Binder variants against an Enterobacterales RHS protein

The target was an RHS repeat-associated core domain-containing protein from Enterobacterales.

Target sequence: MAIVWDGLRLLQEIHDDVPLTYVYSDQDSYDPLARIDGISDPEIYWFRNQPNGLPERLTDAEGELRWEAQNSAWGKLLRETPLQTPEYAQNLRMQGQYLDRETGLHYNLFRYYDPDCGRFAQQDPIGLAGGINLHQ

Starting minibinder: PLPLPSPEELARALAAYIELLREDVRPPNRIRRPELRRAIRKTLRYIRDLPAPLRRELRARLREVARQ

A model of the two together, with the target as the first chain:
């Protein structure tokens, strides 16, 4: 899996040649609008967010609820309705951050945020050494 | 029931998708002509119901992709 960034905003997750592409409400916004799964036969899911841009719900093109989260005050994903569709998990958090589900930390390119305590870690060498040296 | 996206929100997501499609037709090319034609037809259905200014803008972008 590869991750593509637009500045400090999560732009794409690429799973075995299938990109999940994030669209934000504005060029300079961290408020997510949609996730587009795939290219040749795309599926579009719409974000409904808390005021701080933290994803709370996803709906499909027909308005049917596909994902719903309970979030802590500091942005931790406490509970989520399992996605029956789309095939891929919802990993976008506030501030354009990516949820690393193995650690529970949020990643914003060079820093990890700990939603259990609301603090950024130092720039994490794990992202350089332990965060997988995959090129393919 | 959750509200459907506004025409402006739909147009913004479609514009982003059209850019993905434009990139996919360039080297290294991953999309083949039958898949590209299918993607264009599907996109045109979403564009059809947009207000005229948005529809014209997106159709023009999509036409540029089709010429690649």
């Amino acid at each position: 899996m590869a991750i593509v960034w637009d500045g400090l905003r999560l732009l794409q997750e690429i799973h075995d040649d299938v990109p999940l592409t994030y669209v934000y409400s504005d060029q300079d916004s961290y408020d997510p609008l949609a996730r587009i799964d795939g290219i040749s036969d795309p599926e579009i899911y719409w974000f409904r967010n808390q005021p701080n841009g933290l994803p709370e719900r996803l709906t499909d093109a027909e308005g049917e609820l596909r994902w719903e989260a309970q979030n802590s005050a500091w942005g931790k994903l406490l509970r989520e309705t399992p996605l029956q569709t789309p095939e891929y998990a919802q990993n976008l958090r506030m501030q354009g951050q990516y949820l690393d589900r193995e650690t529970g930390l949020h990643y914003n390119l060079f820093r990890y945020y700990d939603p259990d305590c609301g603090r950024f870690a130092q720039q994490d060498p794990i992202g350089l050494a332990g965060g997988i040296n995959l090129h393919q | 029931p959750l509200p459907l996206p506004s025409p402006e929100e739909l147009a913004r997501a479609l514009a982003a998708y059209i850019e993905l499609l434009r990139e996919d037709v360039r080297p290294p090319n991953r999309i083949r002509r039958p898949e590209l034609r299918r993607a264009i037809r599907k996109t045109l259905r979403y564009i059809r119901d947009l207000p005229a200014p948005l529809r014209r803008e997106l159709r023009a972008r999509l036409r540029e992709v089709a010429r690649q």

All structures, and all judgments of whether a change strengthened, weakened or preserved binding, were computed rather than measured.

In the first trial, the Arg12Leu+Tyr17Val+Leu21Phe substitution greatly reduced predicted affinity relative to the parent sequence, meaning the best design so far. On the binder's first helix, Arg12 had hydrogen-bonded to the backbone of target Tyr24, Ser25 and Asp26, and Tyr17 to that of target Ile39, which Leu21 only grazed. Leucine and valine side chains cannot form such bonds, a plausible cause, though the variant could not be placed reliably.

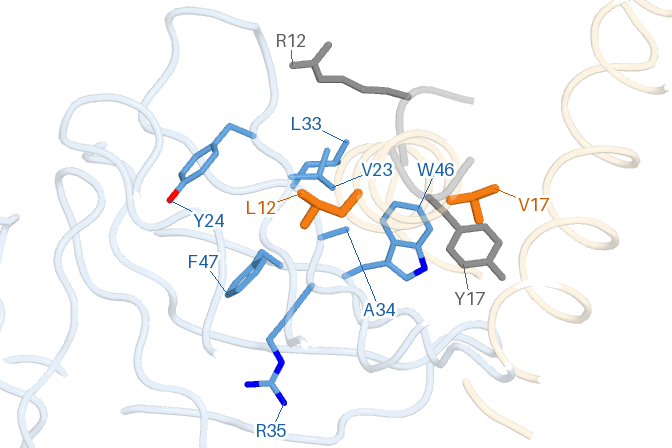
Arg12Leu+Tyr17Val overlaid on the parent pose near target Tyr24, Leu33 and Trp46, with old side chains gray, new ones orange and target residues blue. These views use one predicted model apiece and draw its polar contacts as dashes; only those that persist from model to model count as bonds in the text.

Introducing Leu4Val+Arg12Phe+Glu35Phe lowered predicted affinity and left the binding mode uncertain. Binder Leu4 and Glu35 had been marginal to the interface, so suspicion fell on position 12, where a phenyl ring could not donate arginine's hydrogen bonds.

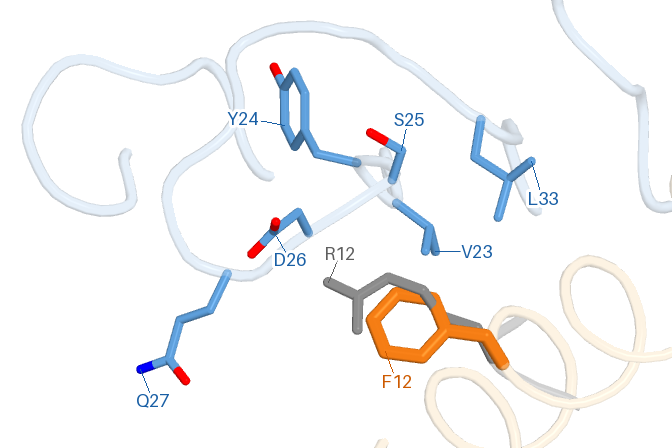
Arg12Phe beside target Tyr24, Ser25 and Asp26.

Glu9Leu+Leu20Ile was predicted to be highly detrimental to binding. In the first helix, Glu9 had rested against target Leu33, and Leu20 against target Thr21. The lost charge or isoleucine's branching near the backbone may have hurt, but no dependable complex emerged to show how.

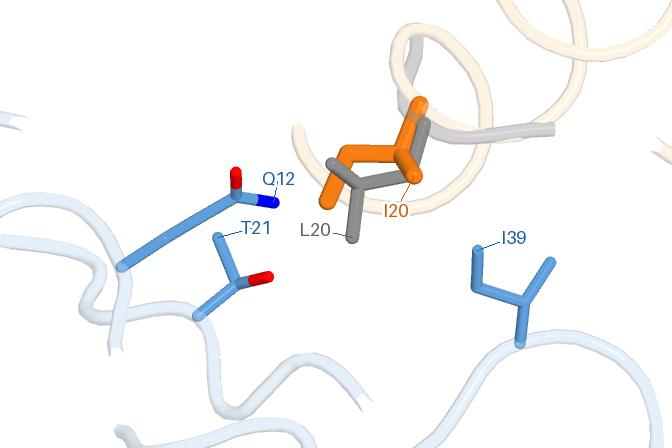
Leu20Ile near target Gln12, Thr21 and Ile39.

The modelled interaction of the Pro3Gln+Pro5Leu+Glu9Leu variant lost much of its strength, and its placement was unreliable. In the binder's N-terminal loop, the Pro3 backbone had hydrogen-bonded to target Arg48, while Pro5 lay against target Trp46. Removing the prolines may have loosened that loop, although Glu9Leu, shared with the previous trial, was also a suspect.

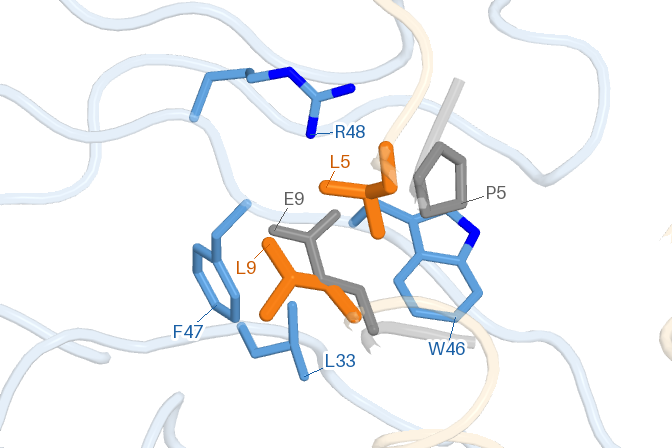
Pro5Leu+Glu9Leu near target Leu33, Trp46 and Arg48.

With Pro27Ser, the target was expected to be held more tightly, and this variant became the parent sequence. Neither residue at this binder loop position made lasting contact with the target, though binder Leu4 now met target Glu62. The more flexible serine may have let the loop settle differently, but the contacts offered no direct explanation.

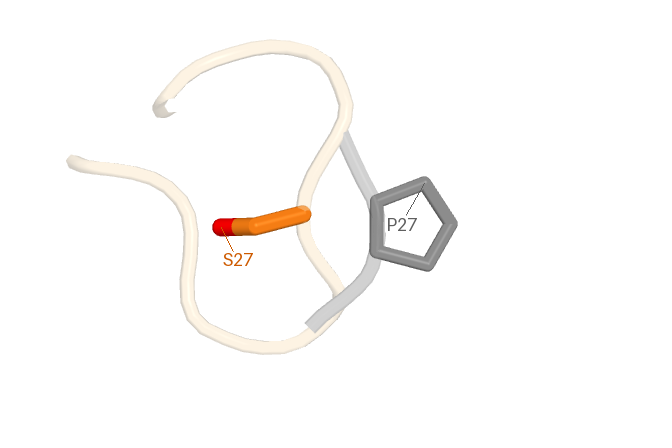
Pro27Ser, with no target residue close enough to draw.

The Arg12Asn substitution sharply reduced predicted affinity. The hydrogen bonds to the target backbone from Tyr24 to Asp26 disappeared, as did the contact with target Leu33, and the binder shifted. Asparagine is polar but much shorter, so this isolated change suggested that the position needed reach as well as hydrogen-bond donors.

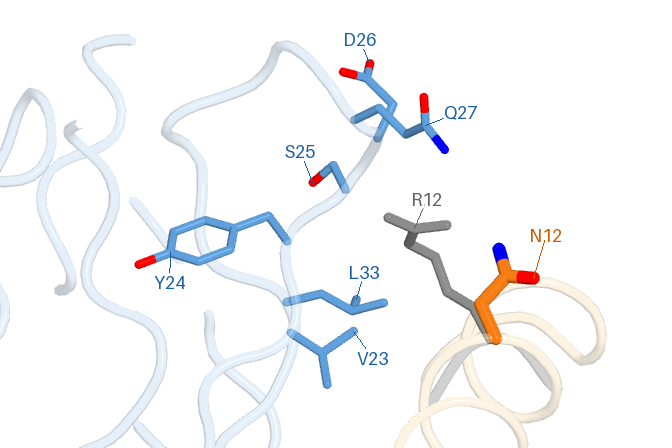
Arg12Asn beside target Tyr24, Ser25, Asp26 and Leu33.

Introducing Ala13Ile kept predicted affinity about level, and the parent sequence stayed. Alanine in the first helix had touched target Trp46, and isoleucine also reached target Leu33 and Ala34. Losses elsewhere, including a salt bridge from binder Lys42 to target Glu43, may have cancelled the extra hydrophobic contact.

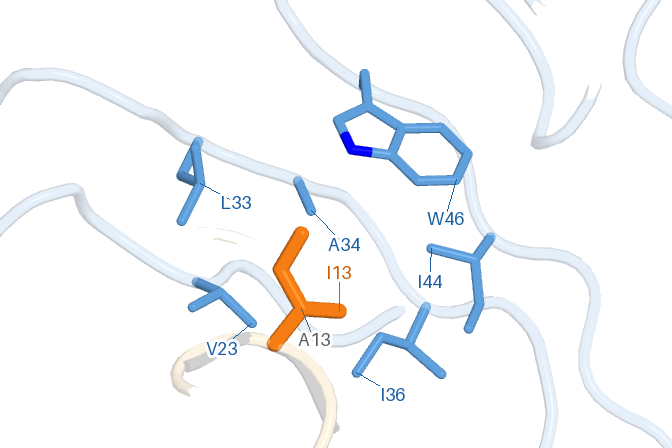
Ala13Ile among target Leu33, Ala34 and Trp46.

Leu21Met was computed to be very detrimental to binding. Both side chains merely brushed target Ile39, while binder Arg12 lost its hydrogen bond to the backbone of target Asp26. Leucine may have helped support the first helix, but the local contacts did not explain so large a drop.

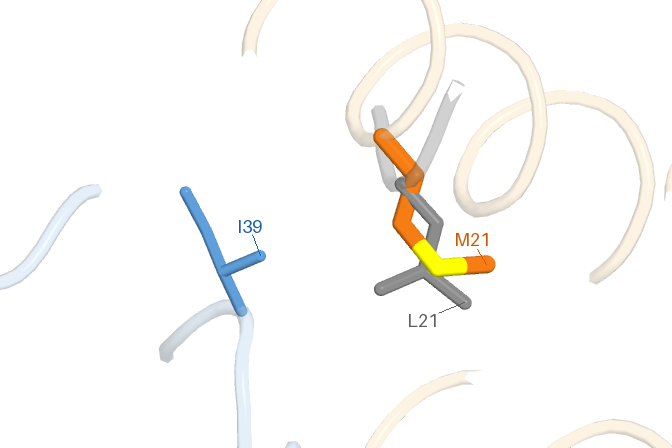
Leu21Met near target Ile39.

The predicted interaction of the Glu9Ser+Ala16Ile variant was far weaker, with no trustworthy bound structure. Binder Ala16 had sat against target Val23, where isoleucine may have been too bulky. Serine could also have fallen short of target Leu33, and the trial did not separate these effects.

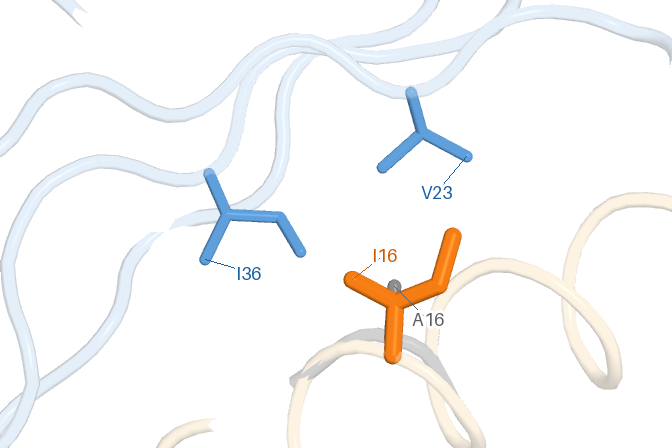
Ala16Ile overlaid on the parent pose near target Val23 and Ile36.

Had Tyr17Ile+Arg32Tyr+Tyr46Gly been adopted, the predicted hold on the target would have been much weaker. Binder Tyr17 had nestled among target Ile36, Ile39 and Pro42, binder Tyr46 had met target Ala61, and binder Arg32 had no persistent partner. The variant's position was uncertain, but losing both rings, or putting glycine in the second helix, could have been costly.

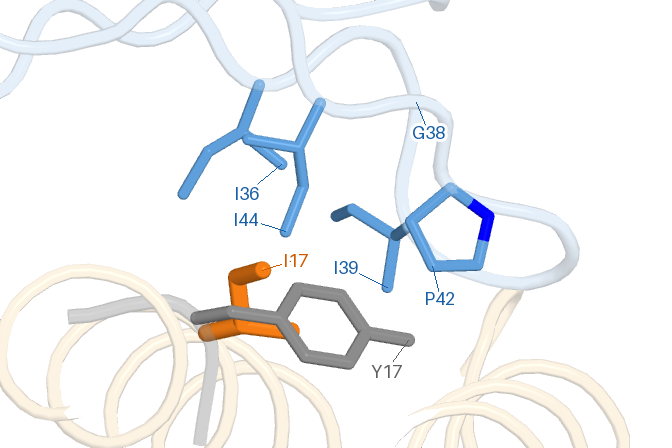
Tyr17Ile overlaid on the parent pose near target Ile36, Ile39 and Pro42.

The Pro5Lys+Leu10Lys+Arg38Ile substitution enhanced predicted affinity and was carried forward. Binder Lys5 kept proline's contact with target Trp46, added target Leu33 and Arg48, and hydrogen-bonded to the backbone of target Phe47, despite the like charge of Arg48 nearby. Binder Lys10 still lay against Trp46, while Ile38 gave up a faint contact with target Ser40. Lys5, with its long hydrocarbon stem and polar tip, offered a plausible explanation, but was not tested alone.

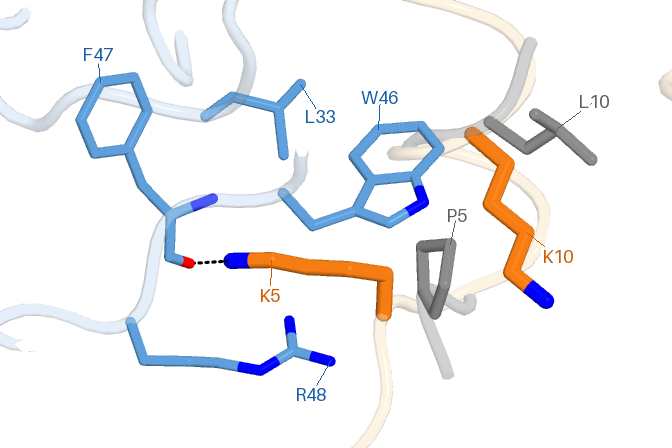
Pro5Lys+Leu10Lys beside target Leu33, Trp46, Phe47 and Arg48.

Introducing Leu2Met left predicted affinity about the same, and it was not kept. Leucine in the parent sequence touched target Arg48, and methionine extended to target Arg57 and Thr59 as well. Extra contact from a flexible side chain near the terminus apparently added little.

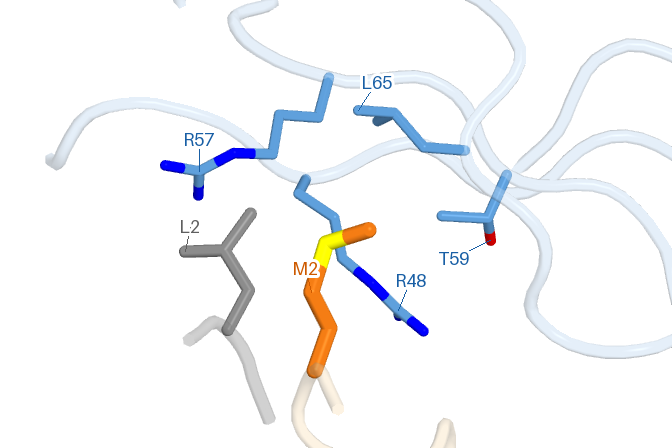
Leu2Met near target Arg48, Arg57 and Thr59, with the old binder overlaid on the new pose.

Ala13Phe+Leu21Val+Glu35Asp was predicted to be strongly detrimental. Binder Phe13 spread across target Ala34, Ile36, Ile44 and Trp46, but binder Lys10 came away from Trp46, and Lys5 from target Arg48. The other two changed positions kept their contacts. The ring may have crowded out its neighbours, though replacing Leu21 had already proved costly on its own.

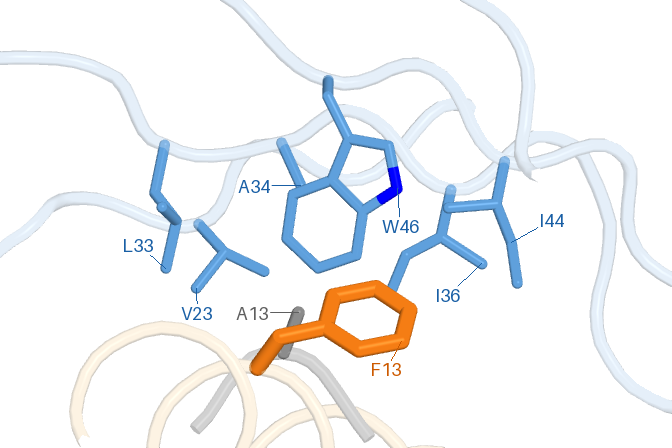
Ala13Phe among target Ala34, Ile36, Ile44 and Trp46.

The modelled interaction of the Arg12Lys+Leu14His+Leu21Val variant lost strength. Binder Lys12 retained the hydrogen bond to the backbone of target Ser25 but not that to Tyr24, while positions 14 and 21 remained peripheral. Lysine's amine probably could not span the backbone as arginine's broad guanidinium did, although the other changes may have contributed.

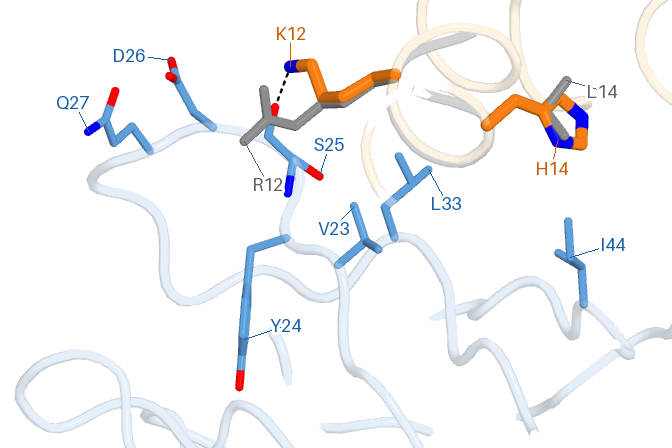
Arg12Lys+Leu14His near target Tyr24, Ser25 and Ile44.

With Pro3Tyr+Lys5Glu+Arg12Lys, the target was expected to be held far more weakly. Binder Tyr3 leaned on target Arg48, and Glu5 formed a salt bridge with it. However, position 5 lost target Leu33 and the hydrogen bond to target Phe47, and Lys12 again missed target Tyr24. Better charge pairing apparently did not make up for these losses.

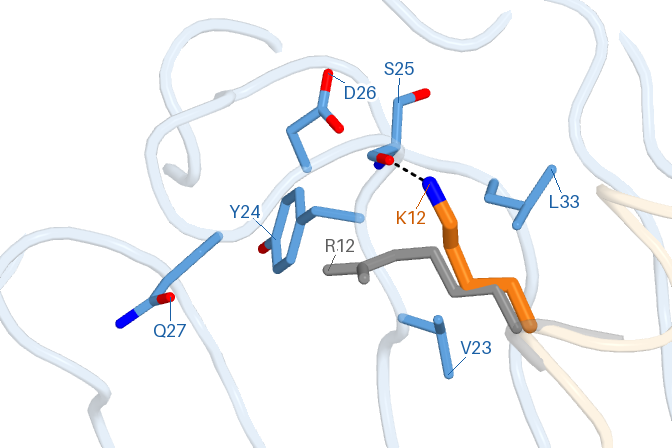
Arg12Lys beside target Tyr24, Ser25 and Asp26.

The Lys10Leu+Lys42Thr substitution greatly reduced predicted affinity. From the second helix, Lys42 had formed salt bridges with target Asp41 and Glu43 and a hydrogen bond to the backbone of target Pro42. Short, neutral threonine kept only the nonpolar contact with Pro42. Since binder Leu10 still met target Trp46, position 42 seemed the likelier cause.

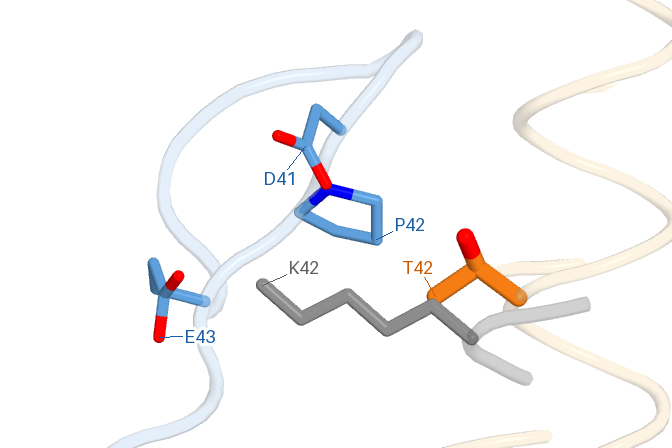
Lys42Thr beside target Asp41, Pro42 and Glu43.

Introducing Lys10Arg+Ile38Arg raised predicted affinity, giving a new parent sequence. Binder Arg10 stayed against target Trp46, the restored Arg38 skimmed target Ser40 and Asp41, and binder Pro1 and Leu2 engaged target Gly63, the latter through a backbone hydrogen bond. Arginine stacks well on tryptophan and complements nearby acids, so either change could have helped.

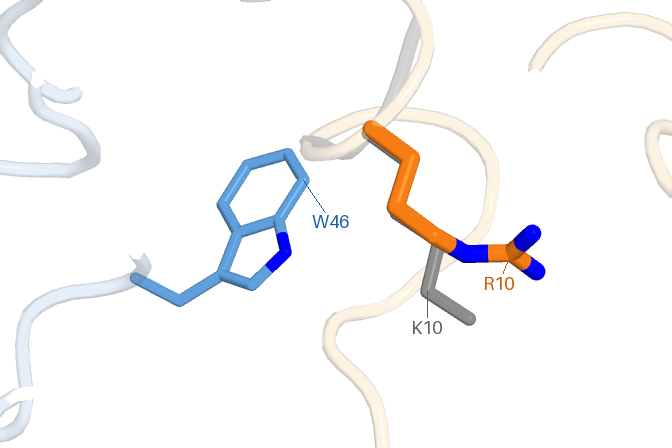
Lys10Arg beside target Trp46.

Arg10Thr+Asp24Pro+Ala39Ile was predicted to be detrimental. Binder Thr10 scarcely reached target Trp46, Pro24 lost aspartate's contact with target Ile39, and the binder's Ile39 met target Ser40 as alanine had. Binder Lys42 also let go of target Pro42 and Glu43. These losses seemingly outweighed new polar links from binder Glu35 and Arg38 to target Ser40 and Asp41.

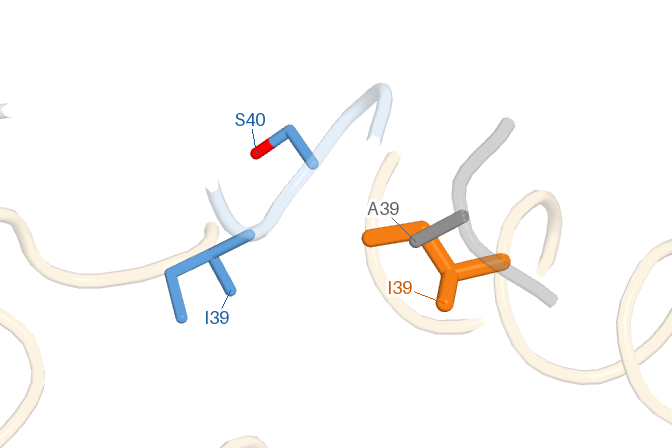
Binder Ala39Ile near target Ile39 and Ser40.

The best design came from the Lys10Arg+Ile38Arg trial. It differed from the start by Pro5Lys+Leu10Arg+Pro27Ser and was predicted to bind far better.

Final sequence: PLPLKSPEERARALAAYIELLREDVRSPNRIRRPELRRAIRKTLRYIRDLPAPLRRELRARLREVARQ

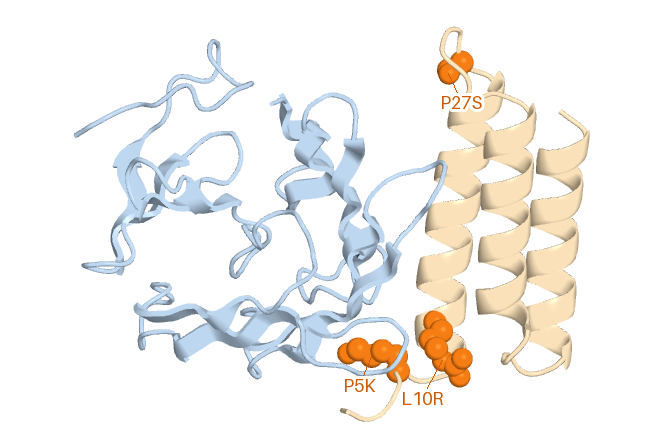
The final complex, with the target pale blue, the binder pale orange and side chains that differ from the start as orange spheres.

Overall, the predictions favored long, basic binder side chains that reached the target's backbone: Arg12 at target Tyr24 to Asp26, Lys5 at target Phe47, and Lys42 at target Pro42, between the acidic Asp41 and Glu43. Of these, only Arg12 was probed alone. They also favored binder Arg10 against target Trp46, Tyr17 in the hydrophobic patch around target Ile39, and serine in the loop at position 27, with binder Glu9, Ala16, Leu20 and Leu21 left in place. Alanine sufficed at position 13, where isoleucine was tolerated. The models disfavored variants that replaced Arg12 or Leu21, even conservatively, removed the Tyr17 ring or the Lys42 charge, or put phenylalanine at 13 or isoleucine at 16, though most of that evidence came from combined changes.